Recognition of HypC by a series of nanobody variants

A histidine on a strand of the bacterial hydrogenase formation protein HypC stood among the hydrophobic and charged side chains of the site studied here. Variants of a nanobody were compared against this site, each made by editing the template, meaning the best design up to that point. All structures and outcomes were computed predictions, and none was tested by experiment.

Target sequence: MCLAVPMEITAIHDKIADVEIGGVTRQVRLELIDAAPAVGDYVIVHAGFAIRRLDREDAIETIKLFQEGLNLELL

Starting nanobody: EVQLVESGGGLVQPGRSLTLSCAASGFTVSDYLMGWYRQAPGKQRELVAAILRRNTYYADSVKGRFTISRDNAKNSIYLQMNSLRPEDTALYYCAAIDYGLIPHTYWGQGTQVTVSS

In silico complex, binder last:
């Protein structure tokens, strides 16, 4: 079960993005997101797709809540 | 209670068409990431098509032949399958993905599609 922690886009190749949070990396597809993201954007990922883009401030605030609530180091 | 009920599977000859239906209850399909998966014997379940709001995704193996659609009035999604091939033979599942804080996937029981001469 994956938590919906925002992940940062580190690279984009066509319709596939590399994303990262807390040292964990993976690839996600961009076909289902409404607005095309850019490198440096944060996205919510489900089922291998980026489904929602967050602005950086909202993403960082959300990540900090996960860090505090789950005692993790993500930033 | 979330339920997904697939229908429309059957035995068809290569080159023919089928339409699969997935009727949902307990949630609104337009609020969810909806998808069609399939599993052939001895293979892993694979994503065939997905729909989220106005956006769709298709696996390369079905692109141009299959079309996913949504009917909000009937709270249903569909998979139009054209130019069917024997390799499309599989058990087809409807899936609804709740993408809240703790995501969860709901599955139907599946409908069998068999493409054979």
């Amino acid at each position: 079960m994956c938590l919906a922690v925002p992940m940062e886009i580190t690279a984009i190749h066509d319709k596939i993005a590399d994303v990262e949070i807390g040292g964990v990396t993976r690839q996600v597809r961009l076909e289902l997101i409404d607005a095309a993201p850019a490198v440096g954007d944060y996205v919510i990922v489900h089922a291998g797709f980026a489904i929602r883009r967050l602005d950086r401030e909202d993403a960082i605030e959300t990540i900090k809540l996960f860090q505090e609530g789950l005692n993790l180091e993500l930033l | 209670e979330v339920q997904l009920v697939e229908s429309g599977g059957g035995l068809v000859q290569p080159g023919r068409s089928l339409t699969l239906s997935c009727a949902a209850s307990g949630f609104t399909v337009s609020d969810y990431l909806m998808g069609w998966y399939r599993q052939a014997p001895g293979k892993q379940r694979e994503l065939v098509a997905a729909i989220l709001r106005r956006n769709t995704y298709y696996a390369d193996s079905v692109k141009g032949r299959f079309t996913i659609s949504r009917d909000n009035a009937k709270n249903s999604i569909y998979l139009q399958m054209n130019s069917l091939r024997p390799e499309d033979t599989a058990l087809y599942y409807c899936a609804a993905i709740d993408y809240g804080l703790i995501p969860h996937t709901y599955w139907g029981q599946g409908t069998q599609v068999t493409v054979s001469s």

Residues were numbered sequentially along each chain, without an antibody numbering scheme. In the starting model, the binder's CDR3 loop lay against the histidine, H46, and the target's N-terminus. CDR2 covered target L32, D34, F49 and I51, while binder framework residue L47 also rested on F49.

The first design carried the CDR2 edit N55H. Binder N55 had packed against target L32 and hydrogen-bonded to its backbone and to D34. The design ranked lower than the start and was set aside. The model could not place it reliably, but a rigid ring probably could not reproduce the amide's hydrogen-bond geometry.

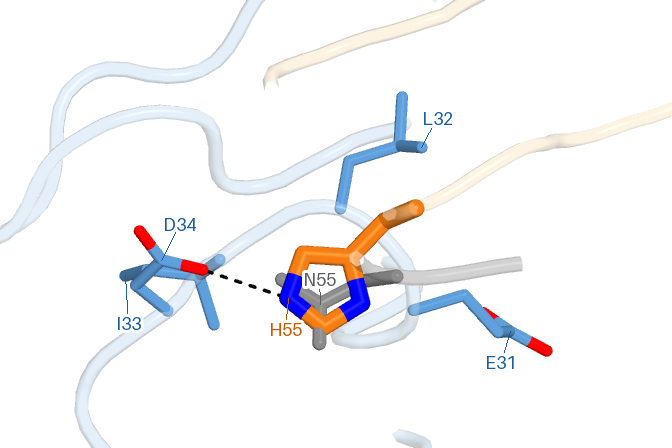
N55H is shown near target E31, L32, I33 and D34, with the old side chain gray, the new one orange and the target blue. These views use one predicted model apiece and draw its polar contacts as dashes; some don't hold up in repeat predictions, and the text doesn't count them.

In CDR3, Y99L replaced a tyrosine that lay against target H46 and I51 and bonded to H46 through its own backbone. Predicted binding was essentially unchanged, and the template stayed. The pose was uncertain, though the tie suggested that the aromatic ring offered no advantage over leucine.

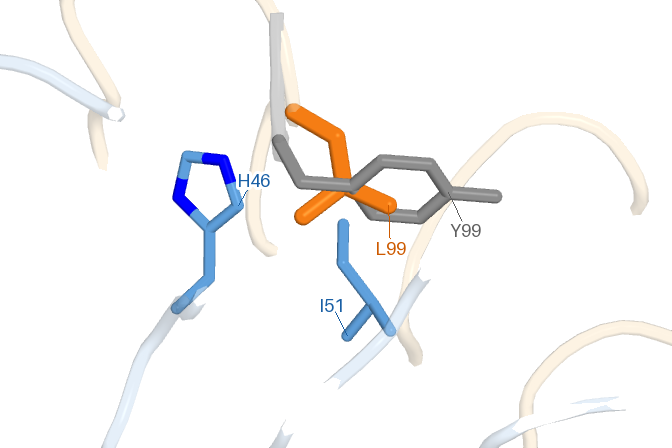
Y99L is shown beside target H46 and I51.

Y99S exchanged the same tyrosine for serine. This design was more likely to bind, by the model, and became the template. S99 only grazed target H46 and I51, while binder I102 gained packing against target L3. The smaller residue may have let the loop settle differently.

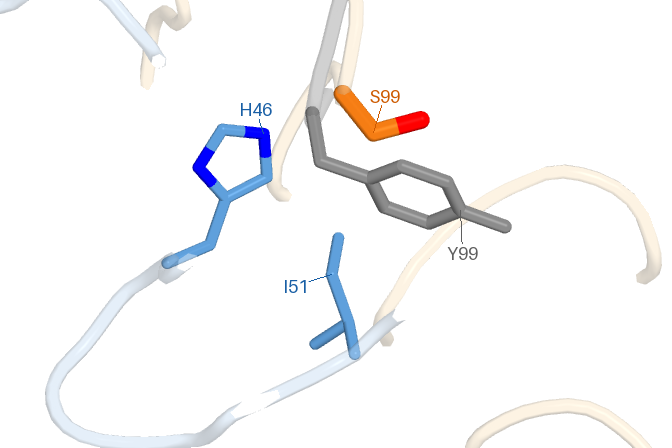
Target H46 and I51 are drawn with Y99S.

Binder R53, which formed a salt bridge with target D34 and a hydrogen bond to the backbone of I51, was the site of R53Y. The modelled interaction became much weaker. No dependable pose emerged, and since a neutral residue need not be harmful here, the ring's bulk was a plausible cause.

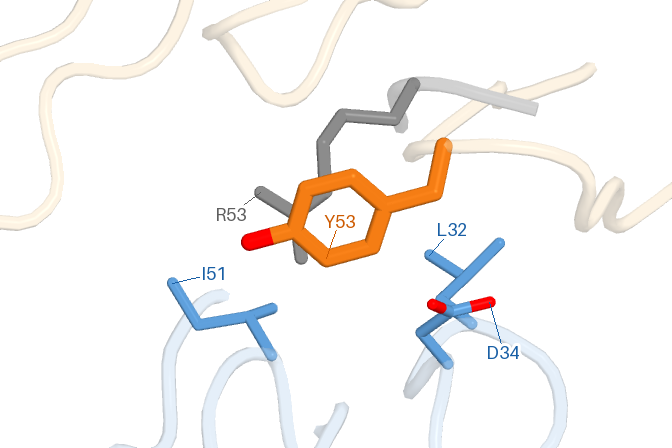
R53Y is shown with target L32, D34 and I51.

S99K put lysine in place of the serine that skimmed target H46 and I51. The edit was predicted to weaken binding. Its contacts were unresolved, but a long, positively charged chain may have been poorly accommodated beside the histidine and isoleucine.

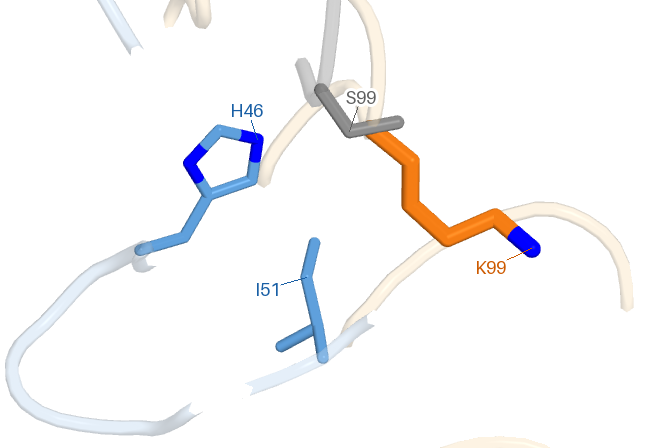
S99K appears next to target H46 and I51.

The next edit was L101Y, at a CDR3 leucine that packed against target F66 and shared a backbone hydrogen bond with A4. The design was expected to be a weaker binder. Although its placement was uncertain, a larger, more polar side chain could have fitted less well against F66.

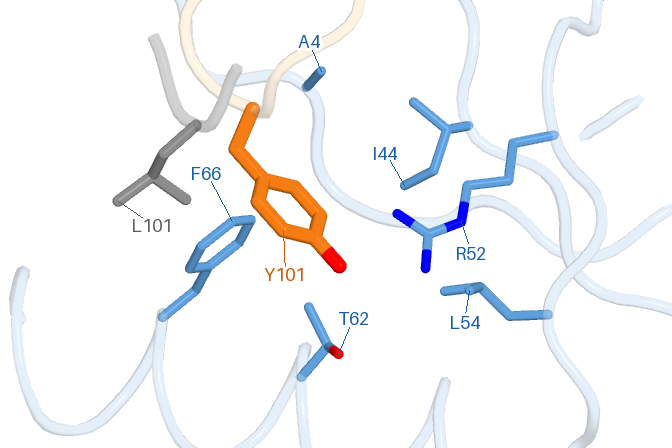
L101Y is shown among target residues including A4, I44 and F66.

N55W introduced tryptophan where the binder's asparagine bonded to target D34 and the L32 backbone. This design ranked far lower, with no trustworthy pose. As with histidine, loss of the compact amide was the likely cost, perhaps compounded by crowding.

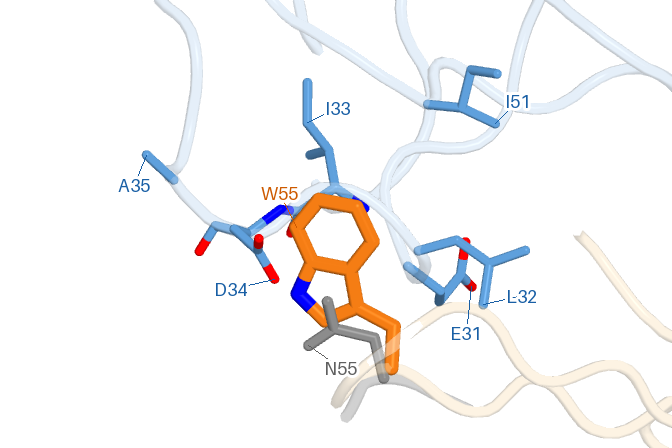
N55W is laid onto the earlier design's pose, near target residues including L32, D34 and I51.

One design combined L33F with N55H. Binder L33, in CDR1, had lightly touched target L32, H46, A47 and I51, while N55 bonded to L32 and D34. Together the edits were predicted to weaken binding greatly, and the complex was poorly defined. N55H had already been unfavorable on the earlier template, but the share due to L33F was not isolated.

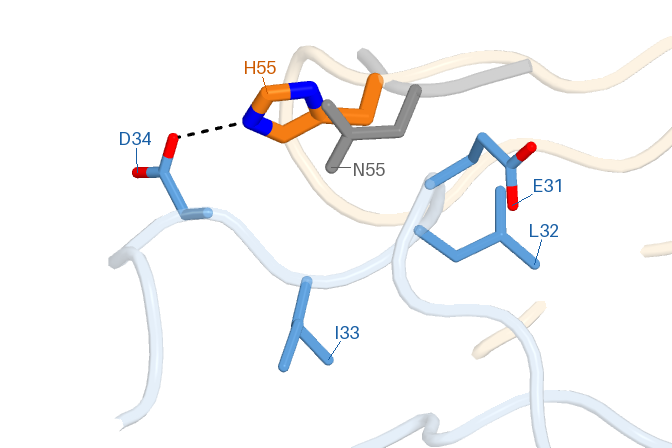
The N55H edit of this pair is shown with target E31, L32, I33 and D34.

L52N changed a CDR2 leucine that rested on target L32 and I51. By the model, the nanobody became far less likely to bind. New contacts could not be assigned, but a polar amide was presumably a poor partner for these aliphatic side chains, since it would shed water with little in return.

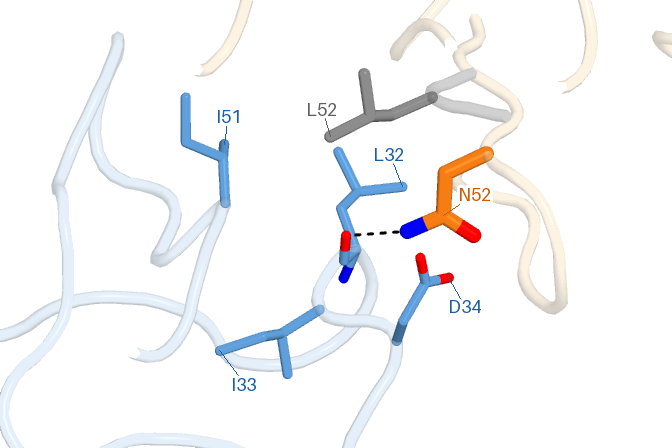
L52N is drawn with target L32, I33, D34 and I51.

Further along CDR2, Y57N replaced a tyrosine spread across target R29, E31, L32 and F49. Predicted binding fell sharply. The model found no firm arrangement, and the amide may have been ill suited to the nonpolar surface of L32 and F49.

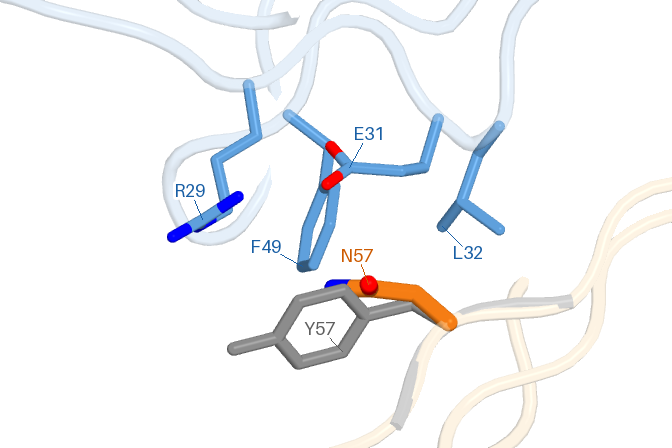
Y57N is overlaid on the earlier design's pose beside target R29, E31, L32 and F49.

G100H added a side chain to a CDR3 glycine that made only glancing contact with target A4 and H46. The result was expected to be a much weaker binder. Its pose was unreliable, but glycine permits backbone angles that other residues resist, and the loop may have needed that freedom.

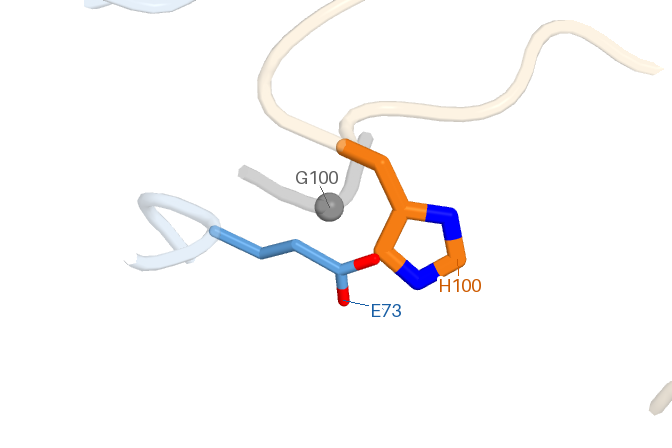
G100H is shown with target E73.

I97L and G100L were then made together, changing an isoleucine that packed against target H46 and the glycine near A4 and H46. The pair ranked lower than the template and gave no clear contacts. Loss of glycine was again a possible cause, though the effects could not be separated.

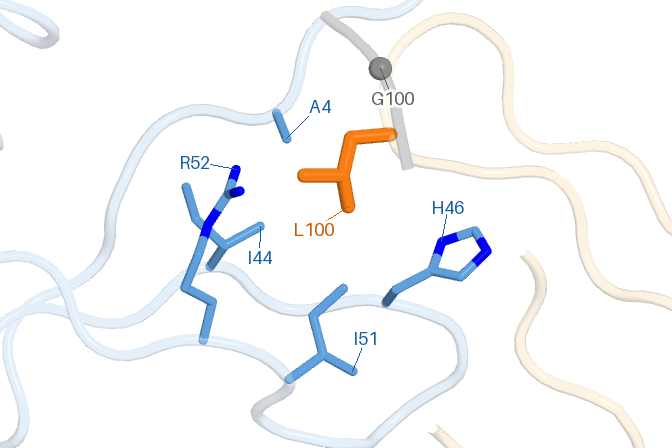
The G100L edit of this pair appears among target A4, I44, H46, I51 and R52.

I97D replaced the same isoleucine, lying against target H46, with aspartate. The modelled interaction grew stronger, and the new template carried both Y99S and I97D. D97 still packed against H46, while binder I102 lost its packing on target L3. These contacts did not explain the gain, although a carboxylate is a plausible polar partner for histidine.

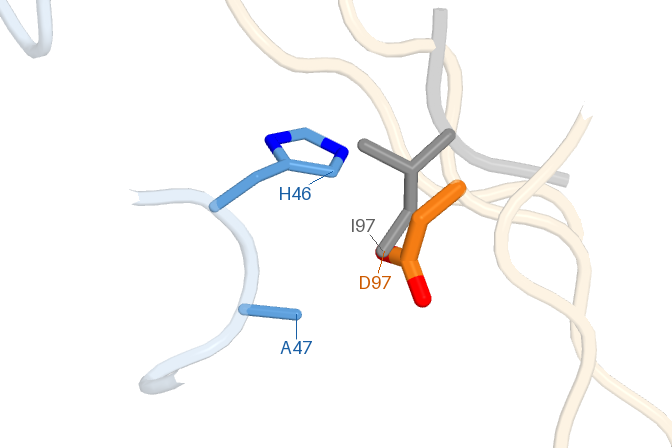
I97D is shown beside target H46 and A47.

On this template, G100L was paired with I102L. The glycine had brushed target A4, and the isoleucine C2 and L3. The design ranked far lower. L100 made no persistent contact with the target, and L102 only grazed C2. Every design lacking G100 had lost ground, which pointed to loop shape without excluding a cost from I102L.

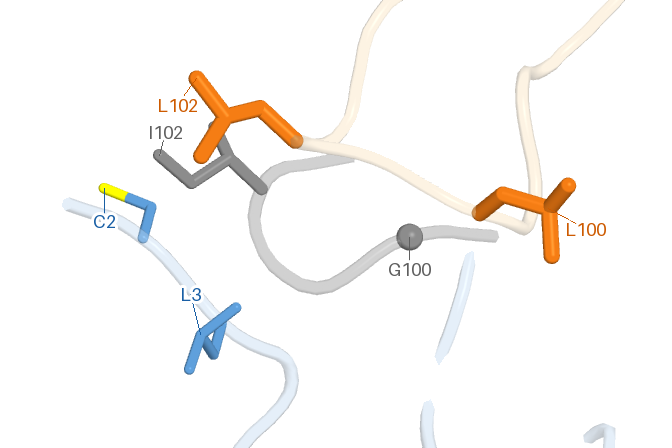
I102L and G100L are drawn with target C2 and L3.

Y57S shortened the binder tyrosine that now lay against target R29, E31 and F49. The edit was predicted to weaken binding. S57 hydrogen-bonded to R29 and packed against E31, L32 and F49, while binder A50 reached F49 and the backbone of binder Y58 bonded to R29. However, binder K63 also came close to the like-charged R29. That repulsion, or a hydroxyl beside nonpolar surface, may have outweighed the added contacts.

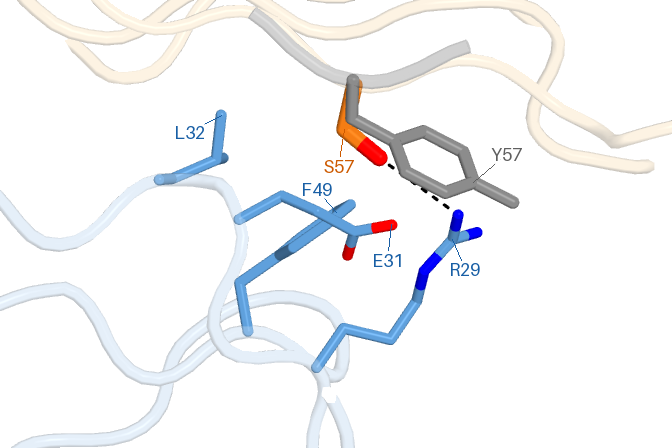
Y57S is shown with target R29, E31, L32 and F49.

H104Q altered a CDR3 histidine that had no lasting contact with the target. The model judged this design less likely to bind. Q104 likewise stayed clear of HypC, and binder R53 gained packing against target D34, so the contacts left the decline unexplained.

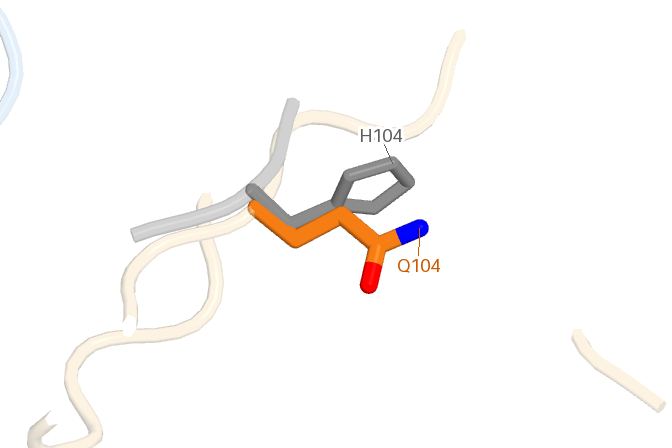
H104Q is shown with no target residue near enough to be drawn.

Y57A and S99L were introduced together. The tyrosine had covered target R29, E31 and F49, and the serine had lightly touched H46 and I51. The pair was predicted to strengthen binding greatly, and this design became the template. A57 packed against target E31, L32 and F49, and L99 against H46. Binder A50 met F49, and the backbones of binder Y58 and G100 hydrogen-bonded to target R29 and H46, respectively. Alanine may have allowed the close approach seen with serine without burying a hydroxyl, and leucine may have suited a loop that now held D97. Neither edit could be credited alone, particularly as leucine had earlier only matched tyrosine at position 99.

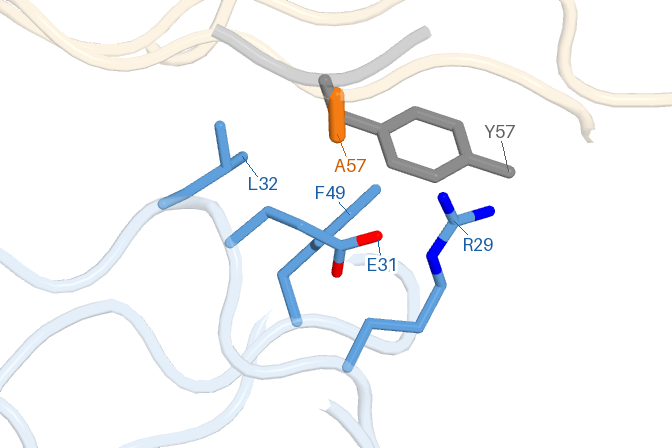
The Y57A edit of this pair is drawn with target R29, E31, L32 and F49.

R53N substituted asparagine for the binder arginine that formed a salt bridge with target D34. The design ranked about level with the template, which was retained. N53 made only marginal contact with D34, suggesting that the salt bridge contributed little net benefit in this setting.

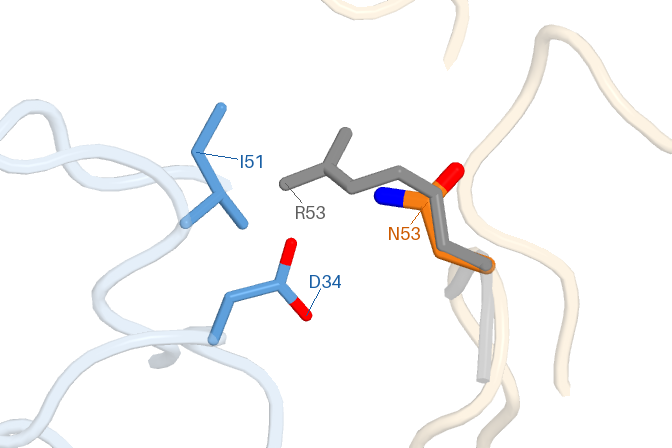
R53N appears near target D34 and I51.

The best design overall was the one produced by Y57A and S99L. It differed from the start by Y57A, I97D and Y99L and was expected to be a far stronger binder. Its interface was modelled with confidence and included a hydrogen bond from binder D97 to target H46.

Final nanobody: EVQLVESGGGLVQPGRSLTLSCAASGFTVSDYLMGWYRQAPGKQRELVAAILRRNTAYADSVKGRFTISRDNAKNSIYLQMNSLRPEDTALYYCAADDLGLIPHTYWGQGTQVTVSS

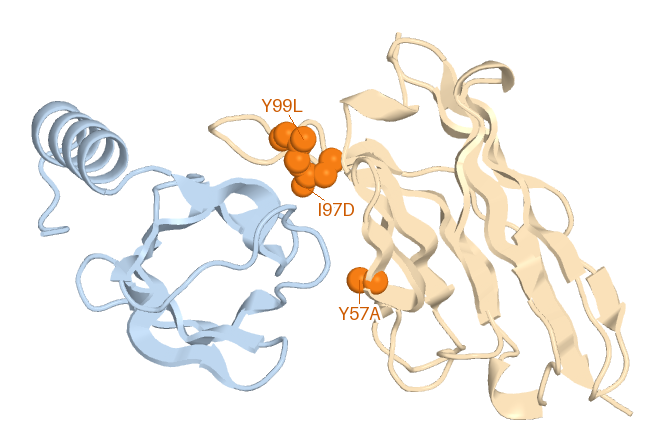
The whole final complex is shown with the target pale blue, the binder pale orange and the side chains that differ from the start as orange spheres.

Taken together, the predictions favored a binder that covered target L32, F49 and I51 with nonpolar side chains, supplied by binder L33, L47, A50, L52 and A57. Asparagine at position 52 or 57 was strongly disfavored, and serine at 57 showed that small size alone was insufficient. Beside this patch, the model preferred the compact amide of binder N55, bonded to target D34 and the L32 backbone, over either ring tried. Position 53 accepted arginine or asparagine, whereas tyrosine ranked far lower.

Around target H46, the predictions favored aspartate at binder position 97 and glycine at 100. Position 99 depended on context: serine improved on tyrosine, leucine ranked best in company with A57 and D97, and lysine was a residue to avoid. Binder L101, I102 and P103 engaged the target's N-terminus, with leucine preferred to tyrosine at 101 against target F66. Binder H104 was also better retained than changed to glutamine, even though it made no steady contact of its own.